Client: What is the target, and where is the site?

Consultant: It is a winged helix-turn-helix transcriptional regulator from Acidobacteriaceae, possibly just one domain. The site spans several helices and a loop.

Client: The target sequence is: MTALPELPCACMSARRLARILTRLYAEEMVGHMEPAQFGLLQMMEHMPLCTQAGLAHALCMDKTTVSRDIAVMKKRGWVEGGRGGLRVTPIGRRLLADTMPHWQRAQKRLRKALGDDGWQALFAAMRAVSYEASA

The starting nanobody is: QVQLQESGGGLVQPGGSLRLSCAASGDVLSILGLGWYRQSPGKQRELVATIIVGYGTDHVYSVKGRFTISRENAKNAWYLQMNSLKPEDTGVYYCHAFDQDFRSSWGQGTQVTVSS

The two are predicted to dock like this:
């Protein structure tokens, strides 16, 4: 059976979609870093001296998960800083640059699978649902 | 794909205020983050403030407490309110956006000069 059955609710479908997308990106990024780590590092580059709480809020991520990922990245020398803010190290920037082409391949695969309309609909749905959840 | 246009710069006395505006056009739905950078004479461009576009709530980050960034979604615009200006704040201010591919777009820059 190559096709997945439809799930009975939007929440279950979204959770399965998240797992499928994570697998797609992780496959392209093998040998570099996990997709979540890439996202956190990129956000730190655009939010210098941000806090762990700020990152968790910006990405709608669980604070405990962000804390564990940051601790791992600090041990690997990719991230530095503390209560005064986080920053990406030169080693972390080099890894981001090395990982970027692989991440871009995953982006390209997903865009091809969805088409232009599907790509925009995905982000539009995320905006609509997030707006409703925050109201 | 996104085009950015700054306005609101100028000459102001120490202690004064300015409000910079950035208008975005083109593929504005692809914007994931936006903000302001500045470049003082002889220095590298540095971040002043940023907003990461949230789904429902934005994440706002500002390097200096005297500066406040805000966004007006209906106009695809964001603003930098600069208060208690000092001569050290003199420089060219650039609005900035990055998209879903983490690609940057920059405005042309607007000069802010703080002198008596």
């Amino acid at each position: 059976m190559t096709a997945l059955p439809e799930l009975p609710c939007a929440c279950m479908s979204a959770r399965r979609l998240a797992r499928i997308l994570t697998r797609l990106y992780a496959e392209e990024m093998v040998g570099h870093m996990e997709p979540a780590q890439f996202g956190l590092l990129q956000m730190m580059e655009h939010m210098p001296l941000c806090t762990q709480a700020g990152l968790a809020h910006a990405l709608c991520m669980d604070k405990t998960t962000v804390s564990r990922d940051i601790a791992v990245m600090k041990k690997r020398g990719w991230v530095e800083g503390g209560r005064g803010g986080l920053r990406v190290t030169p080693i972390g920037r080099r890894l981001l640059a090395d990982t970027m082409p692989h991440w871009q391949r995953a982006q390209k695969r997903l865009r091809k699978a969805l088409g232009d309309d599907g790509w925009q609909a995905l982000f539009a749905a995320m905006r609509a649902v997030s707006y409703e959840a925050s109201a | 794909q996104v085009q950015l246009q700054e306005s609101g710069g100028g000459l102001v006395q120490p202690g004064g205020s300015l409000r910079l505006s950035c208008a975005a056009s083109g593929d504005v739905l692809s914007i994931l983050g936006l903000g302001w950078y500045r470049q003082s004479p002889g220095k590298q461009r540095e971040l002043v403030a940023t907003i990461i576009v949230g789904y429902g709530t934005d994440h706002v980050y500002s390097v200096k407490g005297r500066f406040t960034i805000s966004r007006e979604n209906a106009k695809n615009a964001w603003y930098l309110q600069m208060n208690s200006l000092k001569p050290e704040d003199t420089g060219v201010y650039y609005c900035h956006a990055f998209d879903q591919d983490f690609r940057s777009s920059w405005g042309q820059g607007t000069q802010v000069t703080v002198s008596s």

Consultant: Numbering runs sequentially along each chain, and every swap is in the binder. All structures and binding effects here are computed, not measured. Each round is compared with the template, the best design so far.

Client: Tell me if F to Y at position 98 plus F to G at 102 compromises binding.

Consultant: Yes, predicted binding is compromised, so the template stays. In CDR3, F98 rests against target H46, and F102 against target F38, Q42, M43, H46 and W103. The variant has no reliable pose. Glycine removes a large packing surface, but the added hydroxyl at 98 could also be responsible.

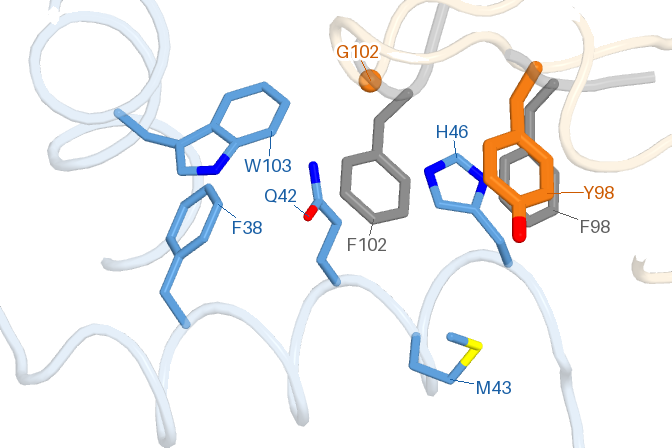
Position 98 F to Y and 102 F to G, with old side chains gray, new ones orange, and target F38, Q42, M43, H46 and W103 blue. Only one of the repeated predictions is pictured each time, with dashes for its possible hydrogen bonds; the text follows the consensus of the predictions, so the two can differ.

Client: I'm worried L to W at 29 with T to N at 50 might wreck binding. Should I be?

Consultant: No, they are predicted to enhance it, and both join the template. In CDR1, L29 has no consistent contact, whereas W29 reaches target W119 and Q120 and makes a backbone hydrogen bond with R127. In CDR2, T50 only grazes target H46 and M47, while N50 hydrogen-bonds to the H46 backbone. Either could help.

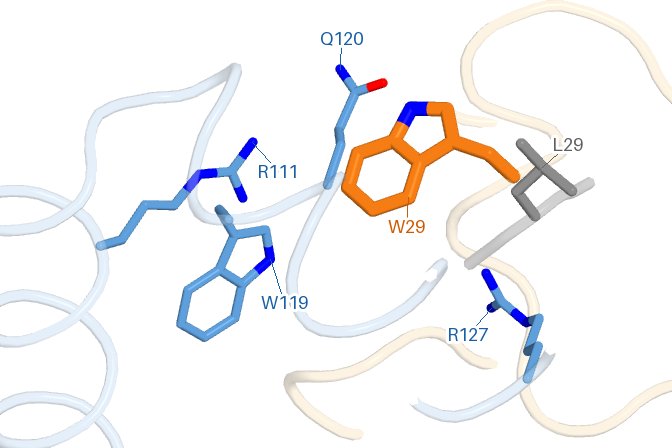
Position 29 L to W, beside target R111, W119, Q120 and R127.

Client: With N to S at 50, is binding tightened or loosened?

Consultant: Loosened, by the look of the prediction, so N50 stays. Serine merely brushes target H46, probably being too short to keep asparagine's hydrogen bond.

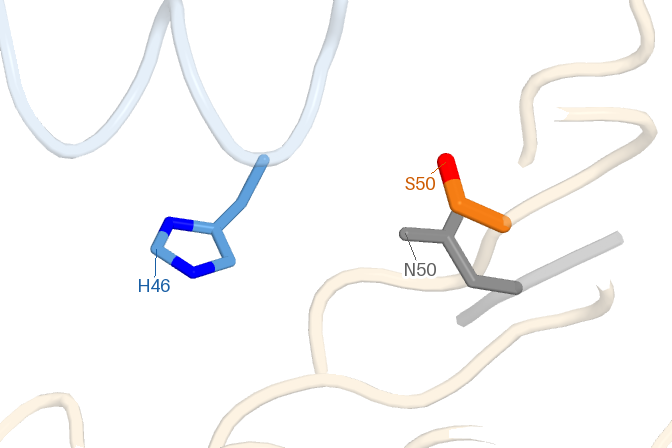
Position 50 N to S, beside target H46.

Client: Categorise I to L at 52 with Q to I at 100: affinity-enhancing, reducing or neutral.

Consultant: Affinity-enhancing, as modelled, and both carry forward. CDR2 position 52 trades target H46 for M43 and M47. In CDR3, I100 retains the backbone bond to target Q107 and contact with F123, and adds packing against W119. Both put nonpolar side chains against nonpolar ones, a plausible shared benefit.

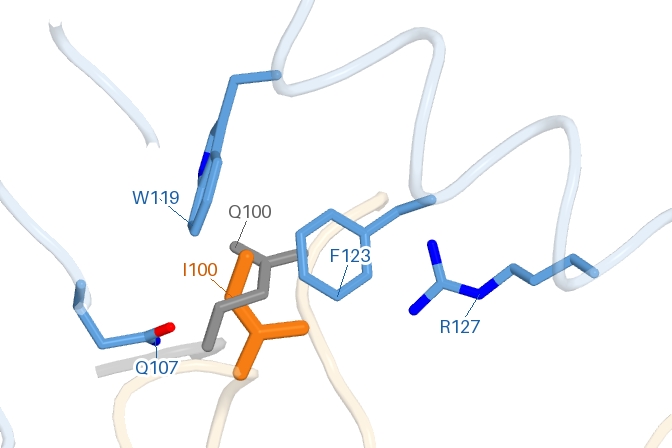
Position 100 Q to I, beside target Q107, W119, F123 and R127.

Client: Would you keep or drop N to T at 50 with I to Q at 100?

Consultant: Drop it; predicted binding suffers. T50 still touches target M47 but lacks the bond to H46, and Q100 gives up packing with target W119. Binder Y55 also loses target R127 and S134, so the cost may be spread out.

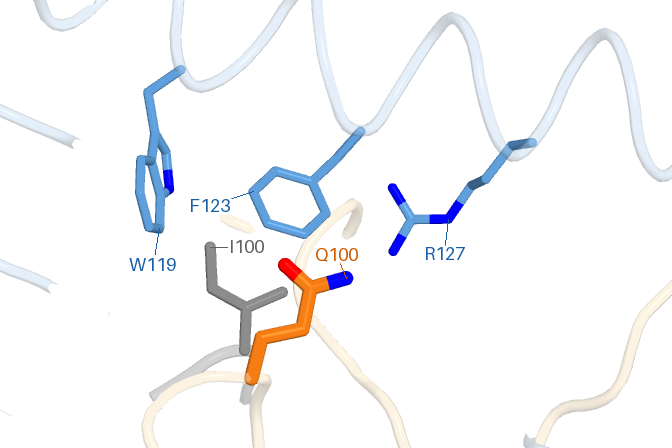
Position 100 I to Q, beside target W119, F123 and R127.

Client: Tell me if Y to H at 55 compromises binding.

Consultant: No, predicted binding is intact, though no better, so Y55 stays. Histidine at this CDR2 position preserves contact with target R127 and Y131 and the backbone bond with S134. Losing target S130, and binder N50's bond to H46, appears tolerable.

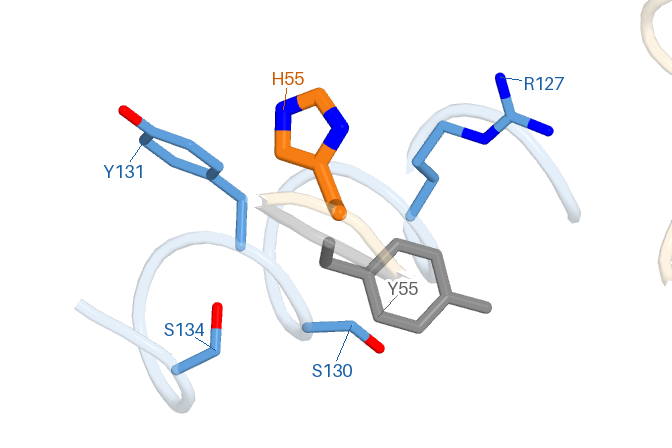
Position 55 Y to H, beside target R127, S130, Y131 and S134.

Client: Should I worry that F to Q at 98 might wreck binding?

Consultant: Yes, binding is predicted to worsen greatly, so F98 stays. Its ring lies against target H46 and M47, and with glutamine no dependable pose emerges. A flexible polar chain presumably cannot replace that flat, nonpolar surface.

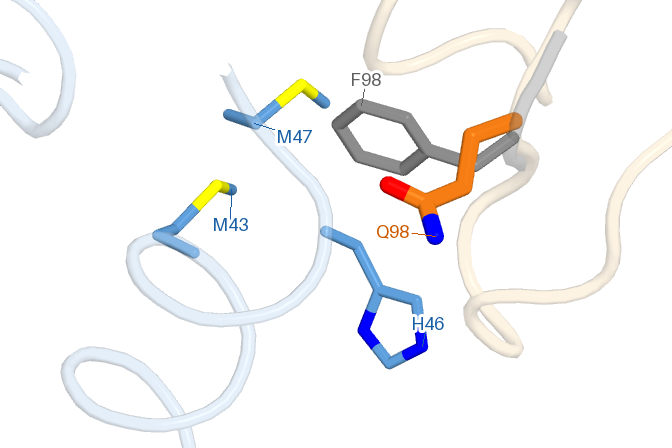
Position 98 F to Q, beside target M43, H46 and M47.

Client: Do Y to M at 55 and F to D at 102 tighten or loosen binding?

Consultant: Seemingly neither, in the prediction, so the template stands. M55 retains only target S130. D102 loses target F38 and M43, but still touches W103 and hydrogen-bonds to Q42 and H46. Those polar partners may compensate for the missing ring.

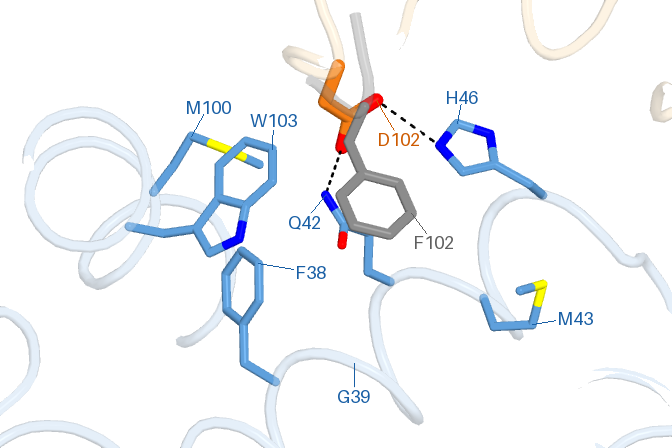
Position 102 F to D, among target F38, Q42, M43, H46 and W103.

Client: How would you categorise G to W at 56 with I to W at 100?

Consultant: Strongly affinity-reducing, as computed, so neither is kept. G56 in CDR2 hardly meets target Y131, while W56 reaches target C60 and A133. W100 retains target F123 but loses W119 and the Q107 bond, and binder N50 and Y55 lose hydrogen bonds too. The added bulk may push the binder out of position.

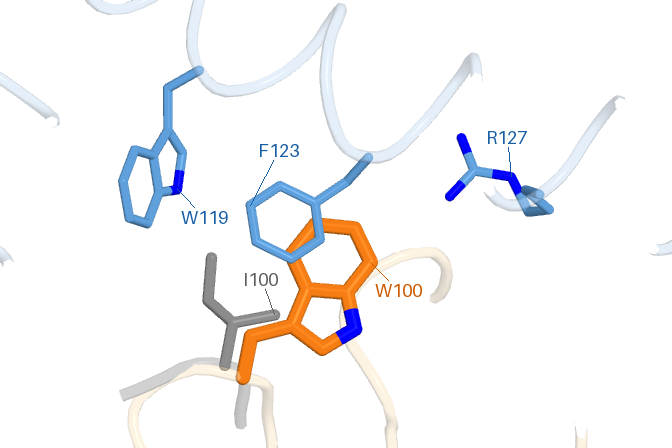
Position 100 I to W, beside target W119, F123 and R127.

Client: Keep or drop F to N at 98 with S to H at 104?

Consultant: Drop it; predicted binding suffers badly, and no pose is trustworthy. S104 in CDR3 only skims target H46, so I suspect the loss of F98's packing with H46 and M47, as with glutamine, though histidine may contribute.

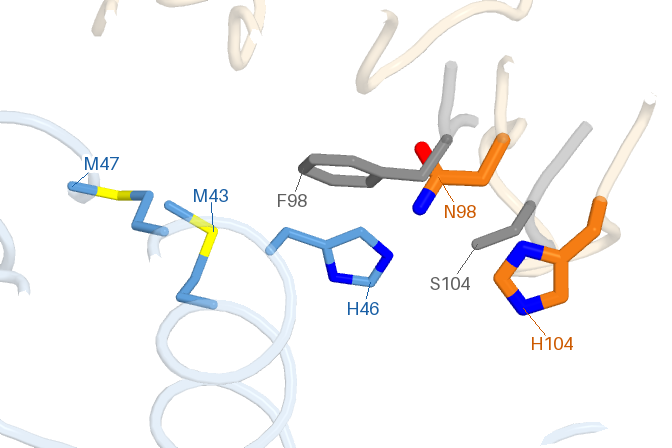
Position 98 F to N and 104 S to H, beside target M43, H46 and M47.

Client: Tell me if F to L at 98 with S to Q at 104 compromises binding.

Consultant: Yes, predicted binding is compromised, and the template holds. L98 keeps target H46 but loses M47, while Q104 finds no lasting partner. Leucine may preserve some nonpolar packing without covering as much as the ring.

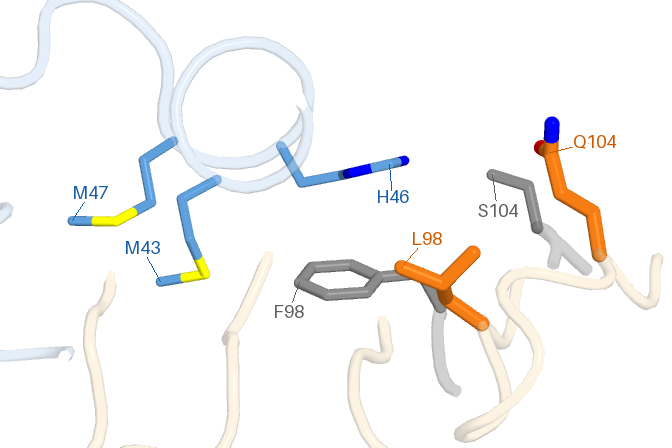
Position 98 F to L and 104 S to Q, beside target M43, H46 and M47.

Client: I'm worried F to W at 102 might wreck binding. Should I be?

Consultant: No, it is predicted to enhance it, and W102 enters the template. It keeps target Q42, M43, H46 and W103 but loses F38. The larger ring may fill this space better, though the contacts alone don't explain the gain.

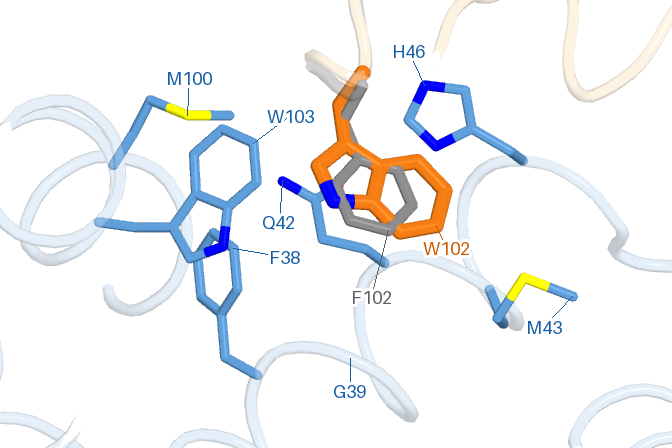
Position 102 F to W, among target F38, Q42, M43, H46 and W103.

Client: With I to Q at 100 and W to F at 102, is binding tighter or looser?

Consultant: Much looser, as modelled, so both are discarded. Q100 hydrogen-bonds to target W119 instead of packing against it, and F102 loses target M43 while gaining a backbone bond with H46. Framework Y61 and V63 also lose target C50 and L49, respectively. The new bonds apparently cannot repay the lost packing.

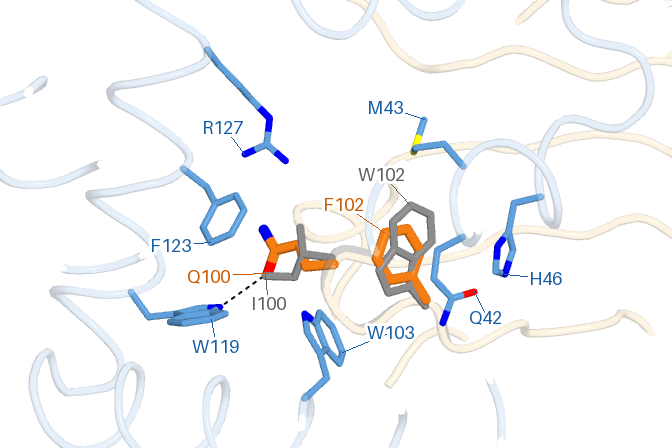
Position 100 I to Q and 102 W to F, beside target M43, H46, W103, W119 and F123.

Client: Categorise L to W at 52 with W to P at 102.

Consultant: Strongly affinity-reducing in the prediction, so the template is unchanged. W52 adds target C50, L55 and A58 to M43 and M47. P102 touches target M100 and W103 but abandons Q42, M43 and H46. Proline may also distort CDR3, though crowding at 52 remains possible.

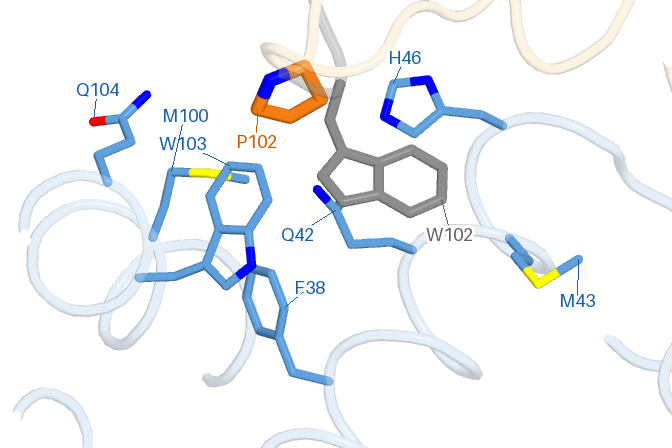
Position 102 W to P, among target Q42, M43, H46, M100 and W103.

Client: Would you keep or drop L to V at 32?

Consultant: Keep it; predicted binding improves, and V32 joins the template. Neither residue at this CDR1 position consistently touches the target, so contacts offer no explanation. An effect on loop shape is conceivable.

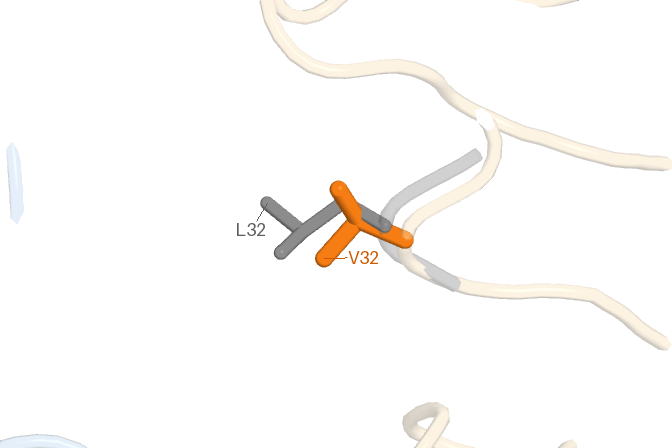
Position 32 L to V, with no target residue close enough to draw.

Client: Tell me if I to L at 51 with H to Q at 59 compromises binding.

Consultant: It doesn't; it is predicted to strengthen it, and both CDR2 swaps carry forward. Position 51 only grazes target M47 either way. H59 skims target H57, whereas Q59 packs against target G54 and hydrogen-bonds to its backbone. Binder N50 moves its bond from target H46 to the L49 backbone, and W102 gains a backbone bond with H46. Neither swap can take sole credit.

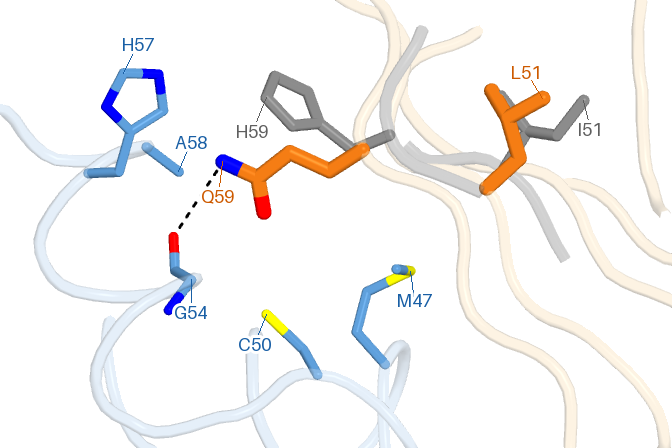
Position 51 I to L and 59 H to Q, beside target M47, C50, G54, H57 and A58.

Client: Should I worry about I to L at 31?

Consultant: No, it seems to leave predicted binding alone, so I31 stays. Both similar side chains in CDR1 scarcely reach target R127. Binder N50 loses target L49, without evident cost.

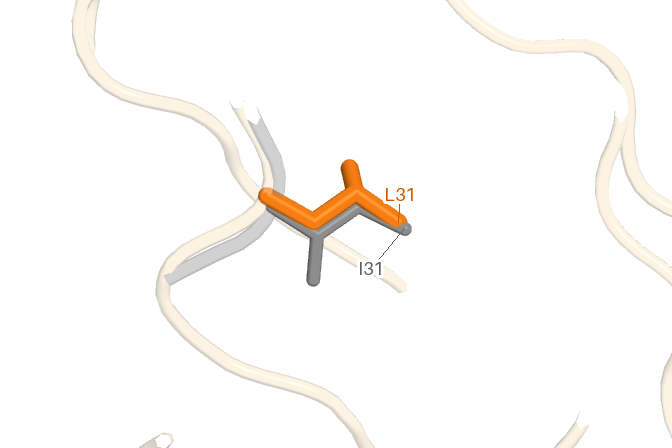
Position 31 I to L, with no target residue near enough to show.

Client: Which design is best overall?

Consultant: The template carrying W29, V32, N50, L51, L52, Q59, I100 and W102. It is predicted to bind far better than the start, with a confidently modelled interface.

Its sequence is: QVQLQESGGGLVQPGGSLRLSCAASGDVWSIVGLGWYRQSPGKQRELVANLLVGYGTDQVYSVKGRFTISRENAKNAWYLQMNSLKPEDTGVYYCHAFDIDWRSSWGQGTQVTVSS

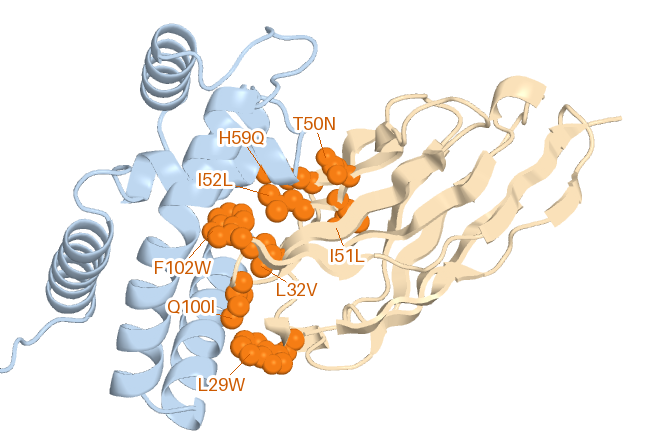
The final complex, with the target pale blue, the binder pale orange and changed side chains as orange spheres.

Client: So what does this target want from a binder?

Consultant: The predictions favor broad packing around target M43, H46 and M47, supplied by binder F98, W102 and L52. Phenylalanine beats every alternative tried at 98. Tryptophan does best at 102, although aspartate is tolerated in one pairing. Target W119 and F123 seem to suit a medium nonpolar residue like I100, with W29 alongside.

They also favor amides that reach the target's backbone, at binder 50 and probably 59, and valine over leucine at 32. Positions 31 and 55 tolerate the changes tried. Avoid polar residues at 98 and serine at 50, and be wary of glycine or proline at 102, glutamine at 100, and tryptophan at 52, 56 or 100, though those warnings come from paired swaps.